Designing a minibinder against a Cytophagales transcriptional repressor

Target repressor: MLSSTSARYFITLAESTLADQNIVLTAKKKRILEEILNGQGSFDAESVYLRLCNQGRCVSRSTVYNTLAVLVRAGLLMIGHDPHRKLQIYHLQYKGIPLSASGSP

Starting binder, 93 residues: SEEEFREVVREAAEAAGLTPNMVFFILILLEARGEKGRLSPEQRRAWEAFLEAVSALEEIARTSDPEERRRLRERLRRAVREFIRAVEEWMAQ

The site includes a target helix bearing Y9, F10, L13 and A14, a hydrophobic patch of L37, L76 and L92, accessible backbone from I36 to G41, and a loop from Q93 to A101. The starting binder lays helix 2 across the middle, with helix 4 beside target Y9 and helix 1 against the loop. All structures and effects described here are computed, not measured in experiments.

Edits always name binder residues. Each mutant is built on and compared with the template, the best design so far, which at first is the starting binder.

1. Q: What does F24H/R33L/W90F do? A: Predicted affinity increases, and this mutant becomes the template. Binder H24 still rests against target L92 and Q93 but adds a hydrogen bond to the Y94 backbone, which a phenylalanine ring cannot make. Binder L33 reaches target L13, where arginine had no lasting partner, while F90 keeps only target Y9 of tryptophan's former contacts. The binder also shifts, so no one edit can take the credit.

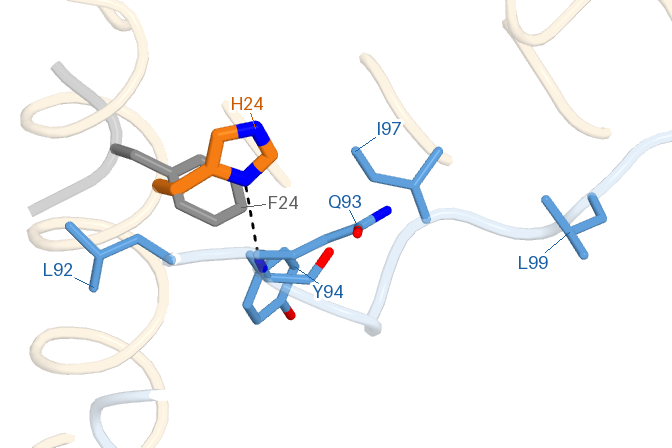
F24H near target L92, Q93 and Y94, with the old side chain gray, the new one orange and target residues blue. Only one of the repeated predictions is pictured each time, with dashes for its possible hydrogen bonds; the discussion ignores those that don't recur across predictions.

2. Q: How does N21D/L27N/E58R fare? A: Predicted affinity decreases sharply, and the binder cannot be placed reliably. In the template, N21 hydrogen-bonds to the backbone of target I36, G39 and G41, while binder L27 and E58 touch target Y94 and P98, respectively. Aspartate lacks asparagine's hydrogen-bond donor, which may contribute.

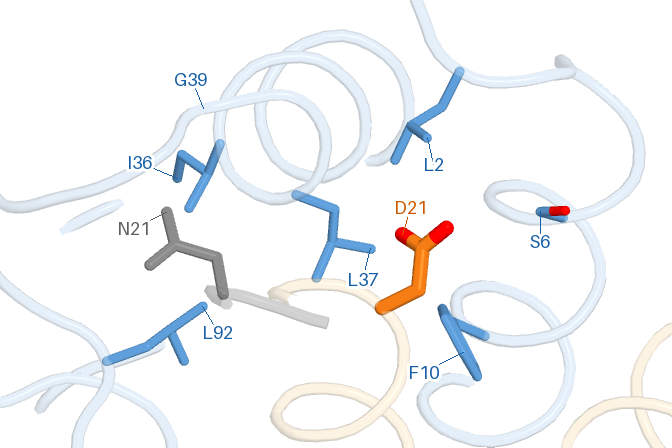
N21D laid onto the template's pose, near target I36, L37 and G39.

3. Q: What follows from E2L/I28V/E31Q? A: A decrease in predicted affinity. Binder Q31 lacks glutamate's hydrogen bond to target Y94, and the shorter V28 trades that tyrosine for target L76. Binder position 2 leaves target L99 and only grazes I97 and P98. A looser hold on the tyrosine is one plausible cause.

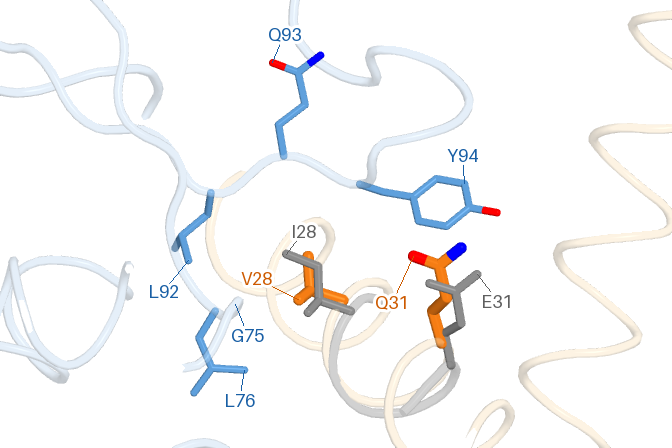
I28V/E31Q beside target L76, L92 and Y94.

4. Q: What happens with F25L/F50Y/F90M? A: Predicted affinity increases, and all three edits enter the template. In helix 2, L25 keeps target L37, L76 and L92 but gives up target F10, A14 and L33. Binder Y50 and M90 retain their predecessors' partners, target Y94 and Y9. Leucine may fit the patch more comfortably, but the contacts do not explain the gain.

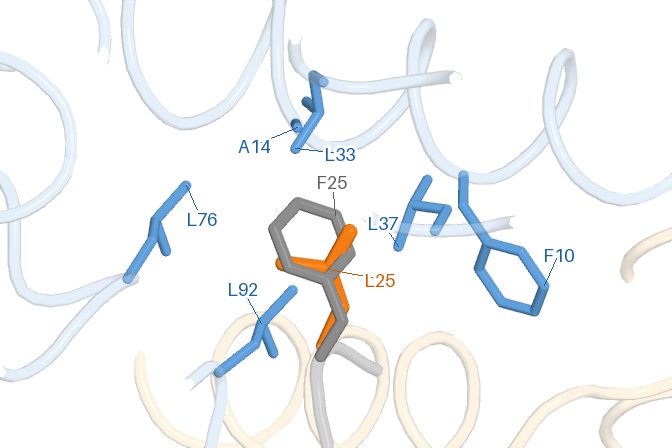
F25L among target F10, L37, L76 and L92.

5. Q: Where does L27F/L29K/I60V lead? A: To a large decrease in predicted affinity. Binder L29 covered target L13, A14 and T17; lysine keeps L13 and bonds to target S16, but brings a charge to a mostly nonpolar surface, probably at a cost. Binder F27 loses target Y94, and position 60 remains outside the interface. The pose moves, and binder H24 loses its backbone bond.

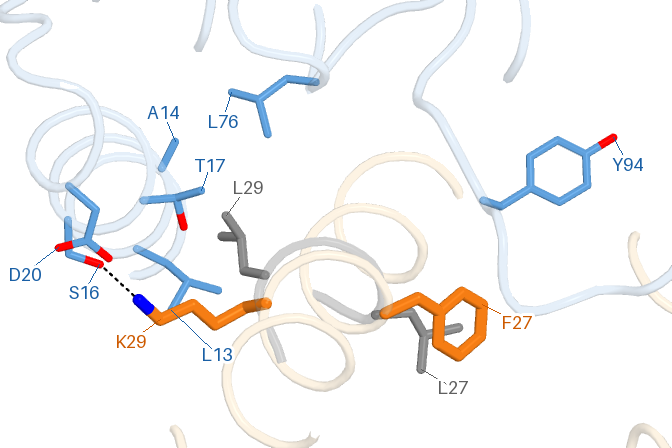
L29K/L27F with target L13, S16, T17 and Y94.

6. Q: What is the effect of E2D/I26V/Q43N? A: Predicted affinity decreases. Each edit removes one carbon. Binder position 2 moves from target P98 to L99, V26 still meets target F10, and N43 turns a faint contact with target Y9 into a hydrogen bond. The contacts show no clear cause, though valine may cover the phenylalanine less fully.

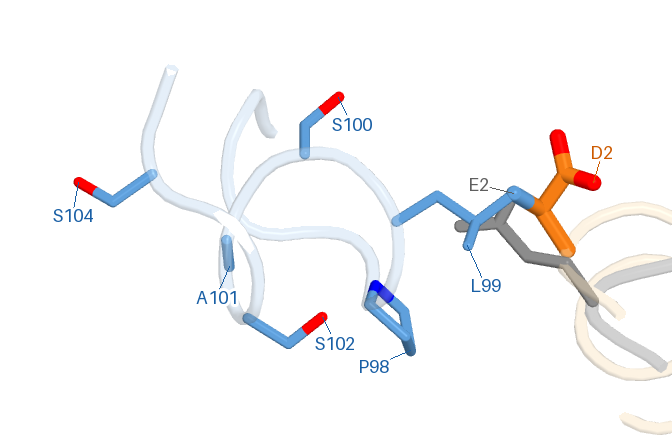
E2D beside target P98 and L99.

7. Q: How does N21Y/M22I/K36H compare with the template? A: Predicted affinity decreases greatly, with no dependable model of the complex. The edits disturb binder N21's backbone bonds, M22's seat against target S6, A7, F10 and L37, and binder K36's salt bridge to target D20. Tyrosine may be too bulky for asparagine's place, although this mutant cannot separate the effects.

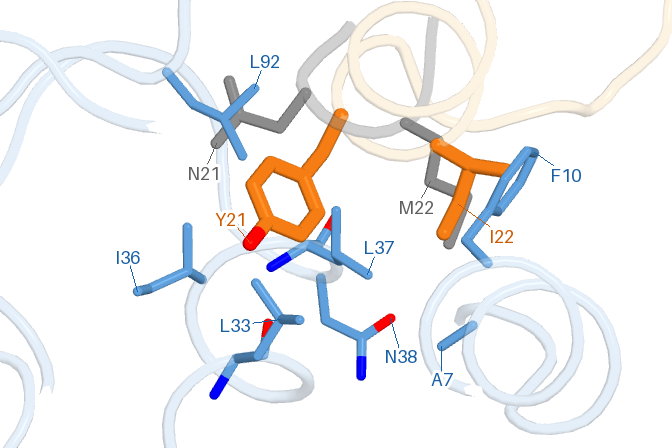
N21Y/M22I laid onto the template's pose, near target F10, I36 and L37.

8. Q: What about R6E/M22Q/M90F? A: There is a steep decrease in predicted affinity. Binder Q22 keeps target F10 and L37 but loses S6 and A7. Binder E6 bonds to target Q93, where arginine only brushed the loop, and position 90 stays on target Y9. Glutamine is close to methionine in length, so burying its polar amide is a likely penalty.

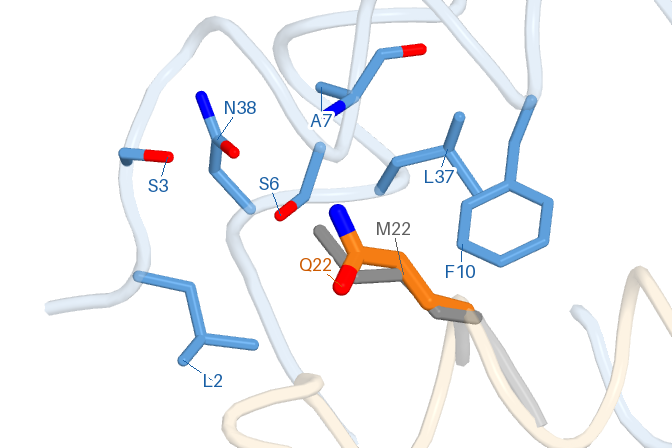
M22Q among target S6, A7, F10 and L37.

9. Q: What does L27A/A32S/M91K bring? A: This mutant's predicted affinity decreases. Binder A27 no longer reaches target Y94, and binder H24 loses its bond to that residue's backbone. Binder K91 keeps methionine's partners and adds a hydrogen bond to target S6, while S32, like alanine, hardly meets target T17. The losses around the tyrosine may outweigh the new bond.

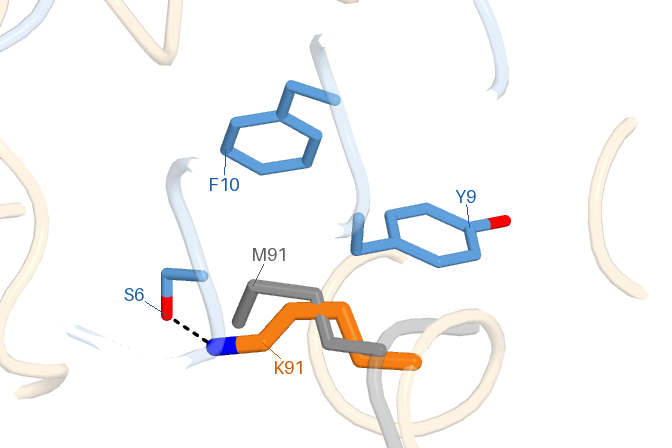
M91K beside target S6, Y9 and F10.

10. Q: How does the design respond to H24M/A61V/Q93F? A: Its predicted affinity decreases markedly. Binder M24 lies against target L92, Q93 and L99 but cannot reproduce histidine's bond to the Y94 backbone. Binder positions 61 and 93 have no consistent target partner before or after, which points to H24M, although effects on the binder's own fold remain possible.

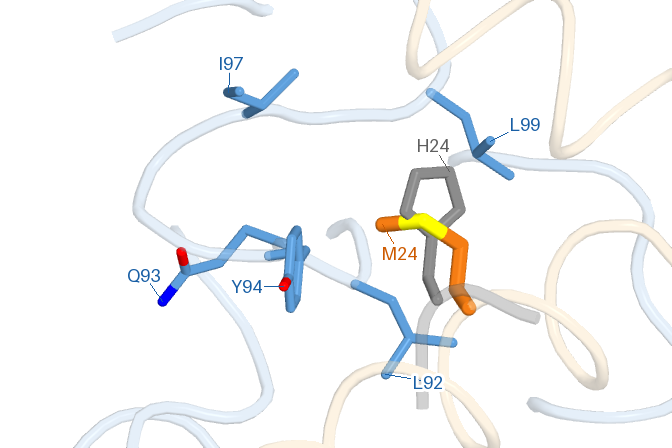
H24M near target L92, Q93, Y94 and L99.

11. Q: What comes of M22N/L33H/R38K? A: A large decrease in predicted affinity. Binder N22 loses target S6 and A7, touching target L2 and F10 and bonding to the L37 backbone as the pose shifts. Binder H33 gains a hydrogen bond to target T17, and K38 preserves the salt bridge to target D20. The new polar bonds seem a poor exchange for methionine's hydrophobic packing.

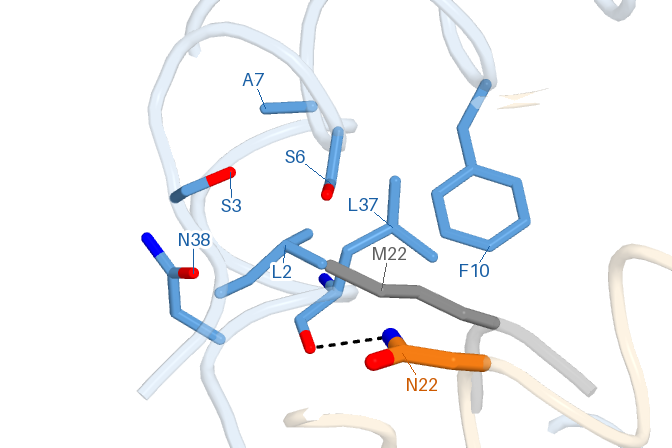
M22N among target L2, A7, F10 and L37.

12. Q: What does Y50R/M90A/M91A do? A: Predicted affinity is essentially unchanged, so the template stays. Binder R50 keeps target Y94 and adds a bond to the G96 backbone. In helix 4, A90 only skims target Y9, and A91 gives up target S6 and F10. Either gains offset losses, or these two methionines contribute little.

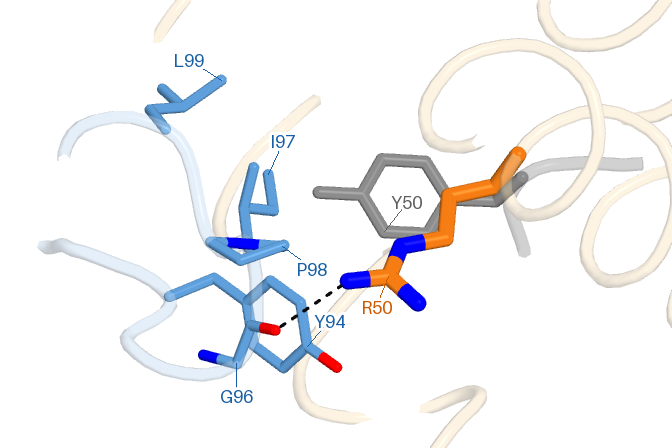
Y50R beside target Y94, G96 and I97.

13. Q: How does E2L/E11L/A32M fare? A: Predicted affinity increases, making this mutant the template. Binder L2 rests on target Y94, whereas glutamate met P98, and the longer M32 firms up a marginal contact with target T17. Binder position 11 stays off the interface. The pose adjusts: binder S1 pairs backbone to backbone with target L99, and H24 switches its bond to the backbone of target Q93. E2L also appears in mutant 3, where predicted affinity decreases, so it does not guarantee a gain.

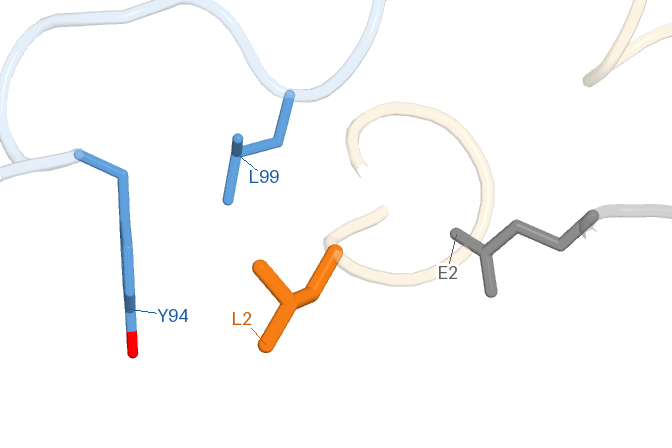
E2L near target Y94 and L99, with the old binder laid onto the new pose.

14. Q: What happens with F5Q/I26T/E35Q? A: Predicted affinity decreases. Binder F5 lay against target I97 and L99, whereas glutamine merely brushes Y94 and G96. Binder T26 still meets target F10, and position 35 loses only a faint contact with target P105. Binder S1 also loses its backbone bond. Making two hydrophobic contacts polar is the likely cost.

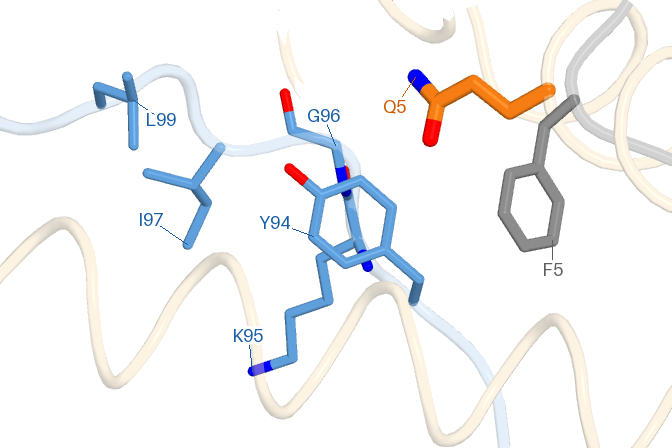
F5Q near target Y94, I97 and L99.

15. Q: What is the effect of I26F/V54L/M90F? A: An increase in predicted affinity, and the template takes all three edits. Binder F26 spans target F10 and L13, where isoleucine met only F10. Binder F90 loses a backbone hydrogen bond to target Y9 but now covers Y9, F10 and L13. Binder L54 adds target L99 to S100. The broader nonpolar contact plausibly explains the gain.

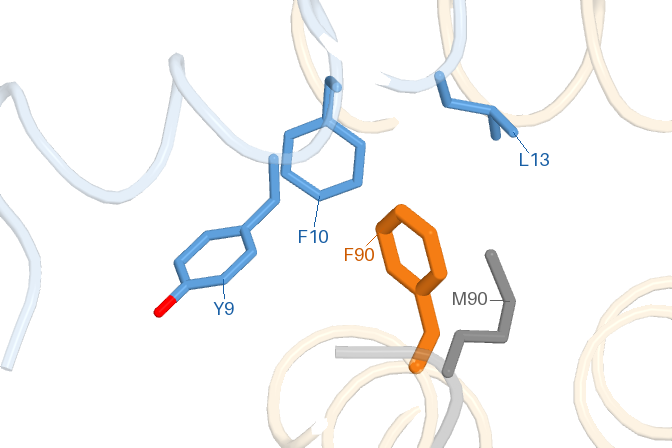
M90F beside target Y9, F10 and L13.

16. Q: Where does M22I/L54M/F90M lead? A: Predicted affinity holds about level, and the template is kept. Binder I22 retains target A7 and F10 and exchanges S6 for L37. Binder M54 leaves the target, and M90 keeps only target Y9. Isoleucine thus seems tolerable at position 22, which directs suspicion in mutant 7 toward the other edits, especially N21Y.

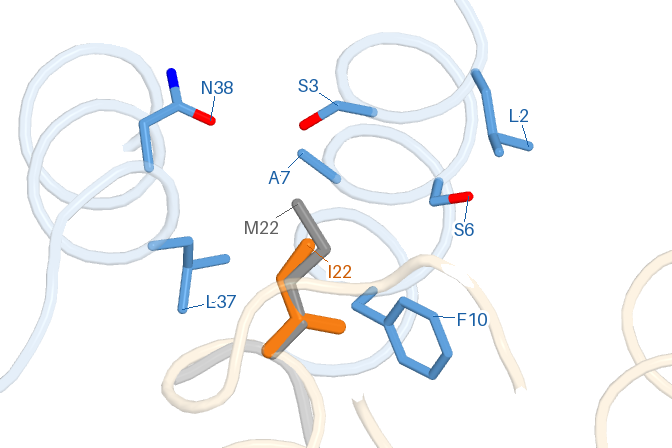
M22I among target S6, A7, F10 and L37.

17. Q: What follows from N21K/M22R/E58K? A: Predicted affinity decreases drastically, and no trustworthy binding arrangement emerges. Long, positive side chains replace the backbone-binding N21, the hydrophobic M22, and E58, which bonded to the backbone of target A101. Placing two neighbouring charges in the close-fitting start of helix 2 is probably costly.

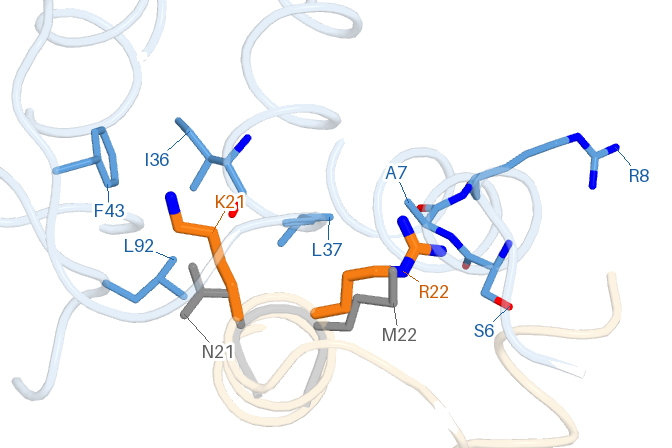
N21K/M22R laid onto the template's pose, near target A7, R8, I36 and L37.

18. Q: How does R6I/S55R/E58S compare? A: It shows a large decrease in predicted affinity. Binder S58 loses glutamate's contact with target S100 and its bond to A101, and binder position 55 loses a slight touch there. Position 6 has no regular partner either way. As the binder shifts, its L2, F5 and H24 also lose interactions, suggesting a wider release of the target loop.

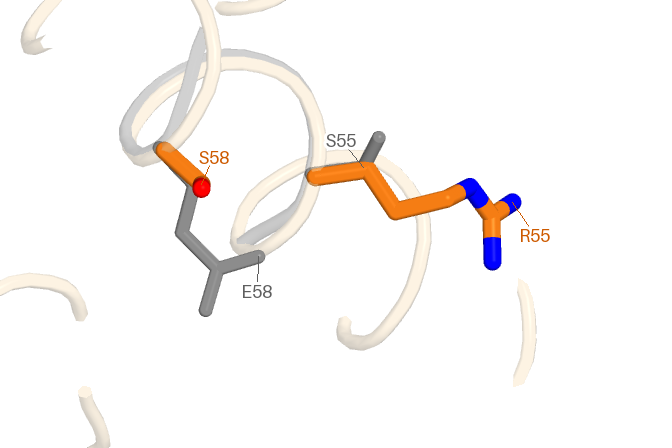
E58S/S55R, with the old binder laid onto the new pose and no target residue close enough to draw.

19. Q: What does L54K/F90K/M91I do? A: Predicted affinity decreases. Binder K54 leaves target L99 and S100 and scarcely reaches P98. Binder K90 keeps only target Y9, and I91 trades target F10 for S6. Mutant 16 sheds similar contacts at positions 54 and 90 with little effect, so the added charges or M91I may be responsible.

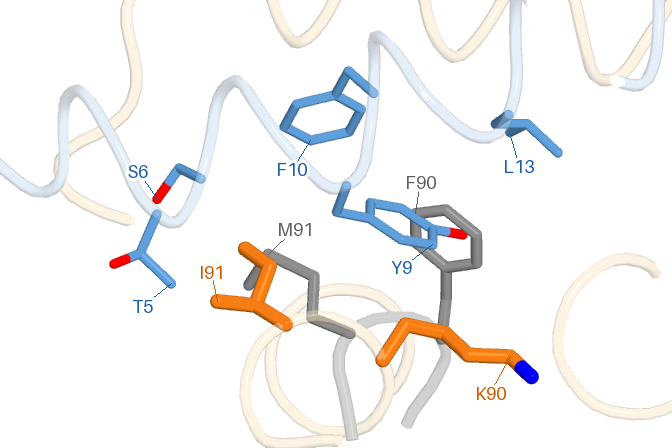
M91I/F90K beside target S6, Y9, F10 and L13.

The best design is mutant 15, with a confidently modelled interface and predicted affinity far above that of the starting binder. It carries E2L/E11L/F24H/F25L/I26F/A32M/R33L/F50Y/V54L/W90F.

Its sequence: SLEEFREVVRLAAEAAGLTPNMVHLFLILLEMLGEKGRLSPEQRRAWEAYLEALSALEEIARTSDPEERRRLRERLRRAVREFIRAVEEFMAQ

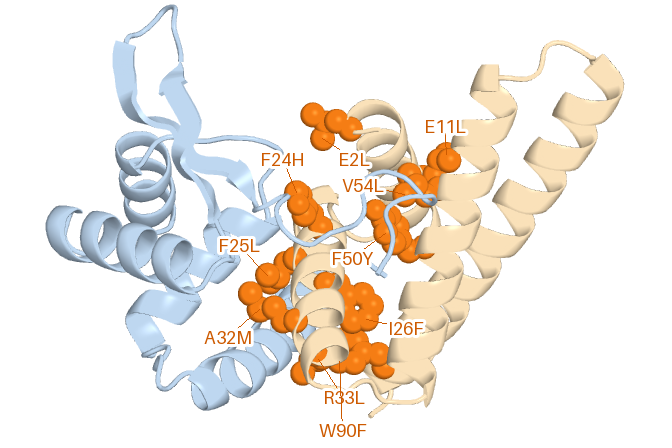
The whole final complex, with the target pale blue, the binder pale orange and side chains that differ from the start as orange spheres.

Because the edits come in groups, what this target wants at each position is an inference. The predictions favor an interface carried by binder helix 2, with two polar side chains bonding to target backbone: asparagine at 21 and histidine at 24. Around them they favor nonpolar residues: methionine or isoleucine at 22 against target A7 and F10, leucine at 25 against target L37 and L76, and phenylalanine at 26 over target F10 and L13. Binder L29, M32 and L33 extend this surface to target T17.

Along the target loop, the predictions favor hydrophobic binder residues at 2 and 5 and glutamate at 58, which reaches the backbone of target A101. Binder L54 and F90 add coverage, though methionine appears acceptable at both. They disfavor replacing binder N21 with a charged or bulky residue, putting polar or charged side chains at 5, 22 or 29, shrinking position 26, and giving up the hydrogen bond at 24. Extra hydrogen bonds elsewhere do not appear to make up for those losses.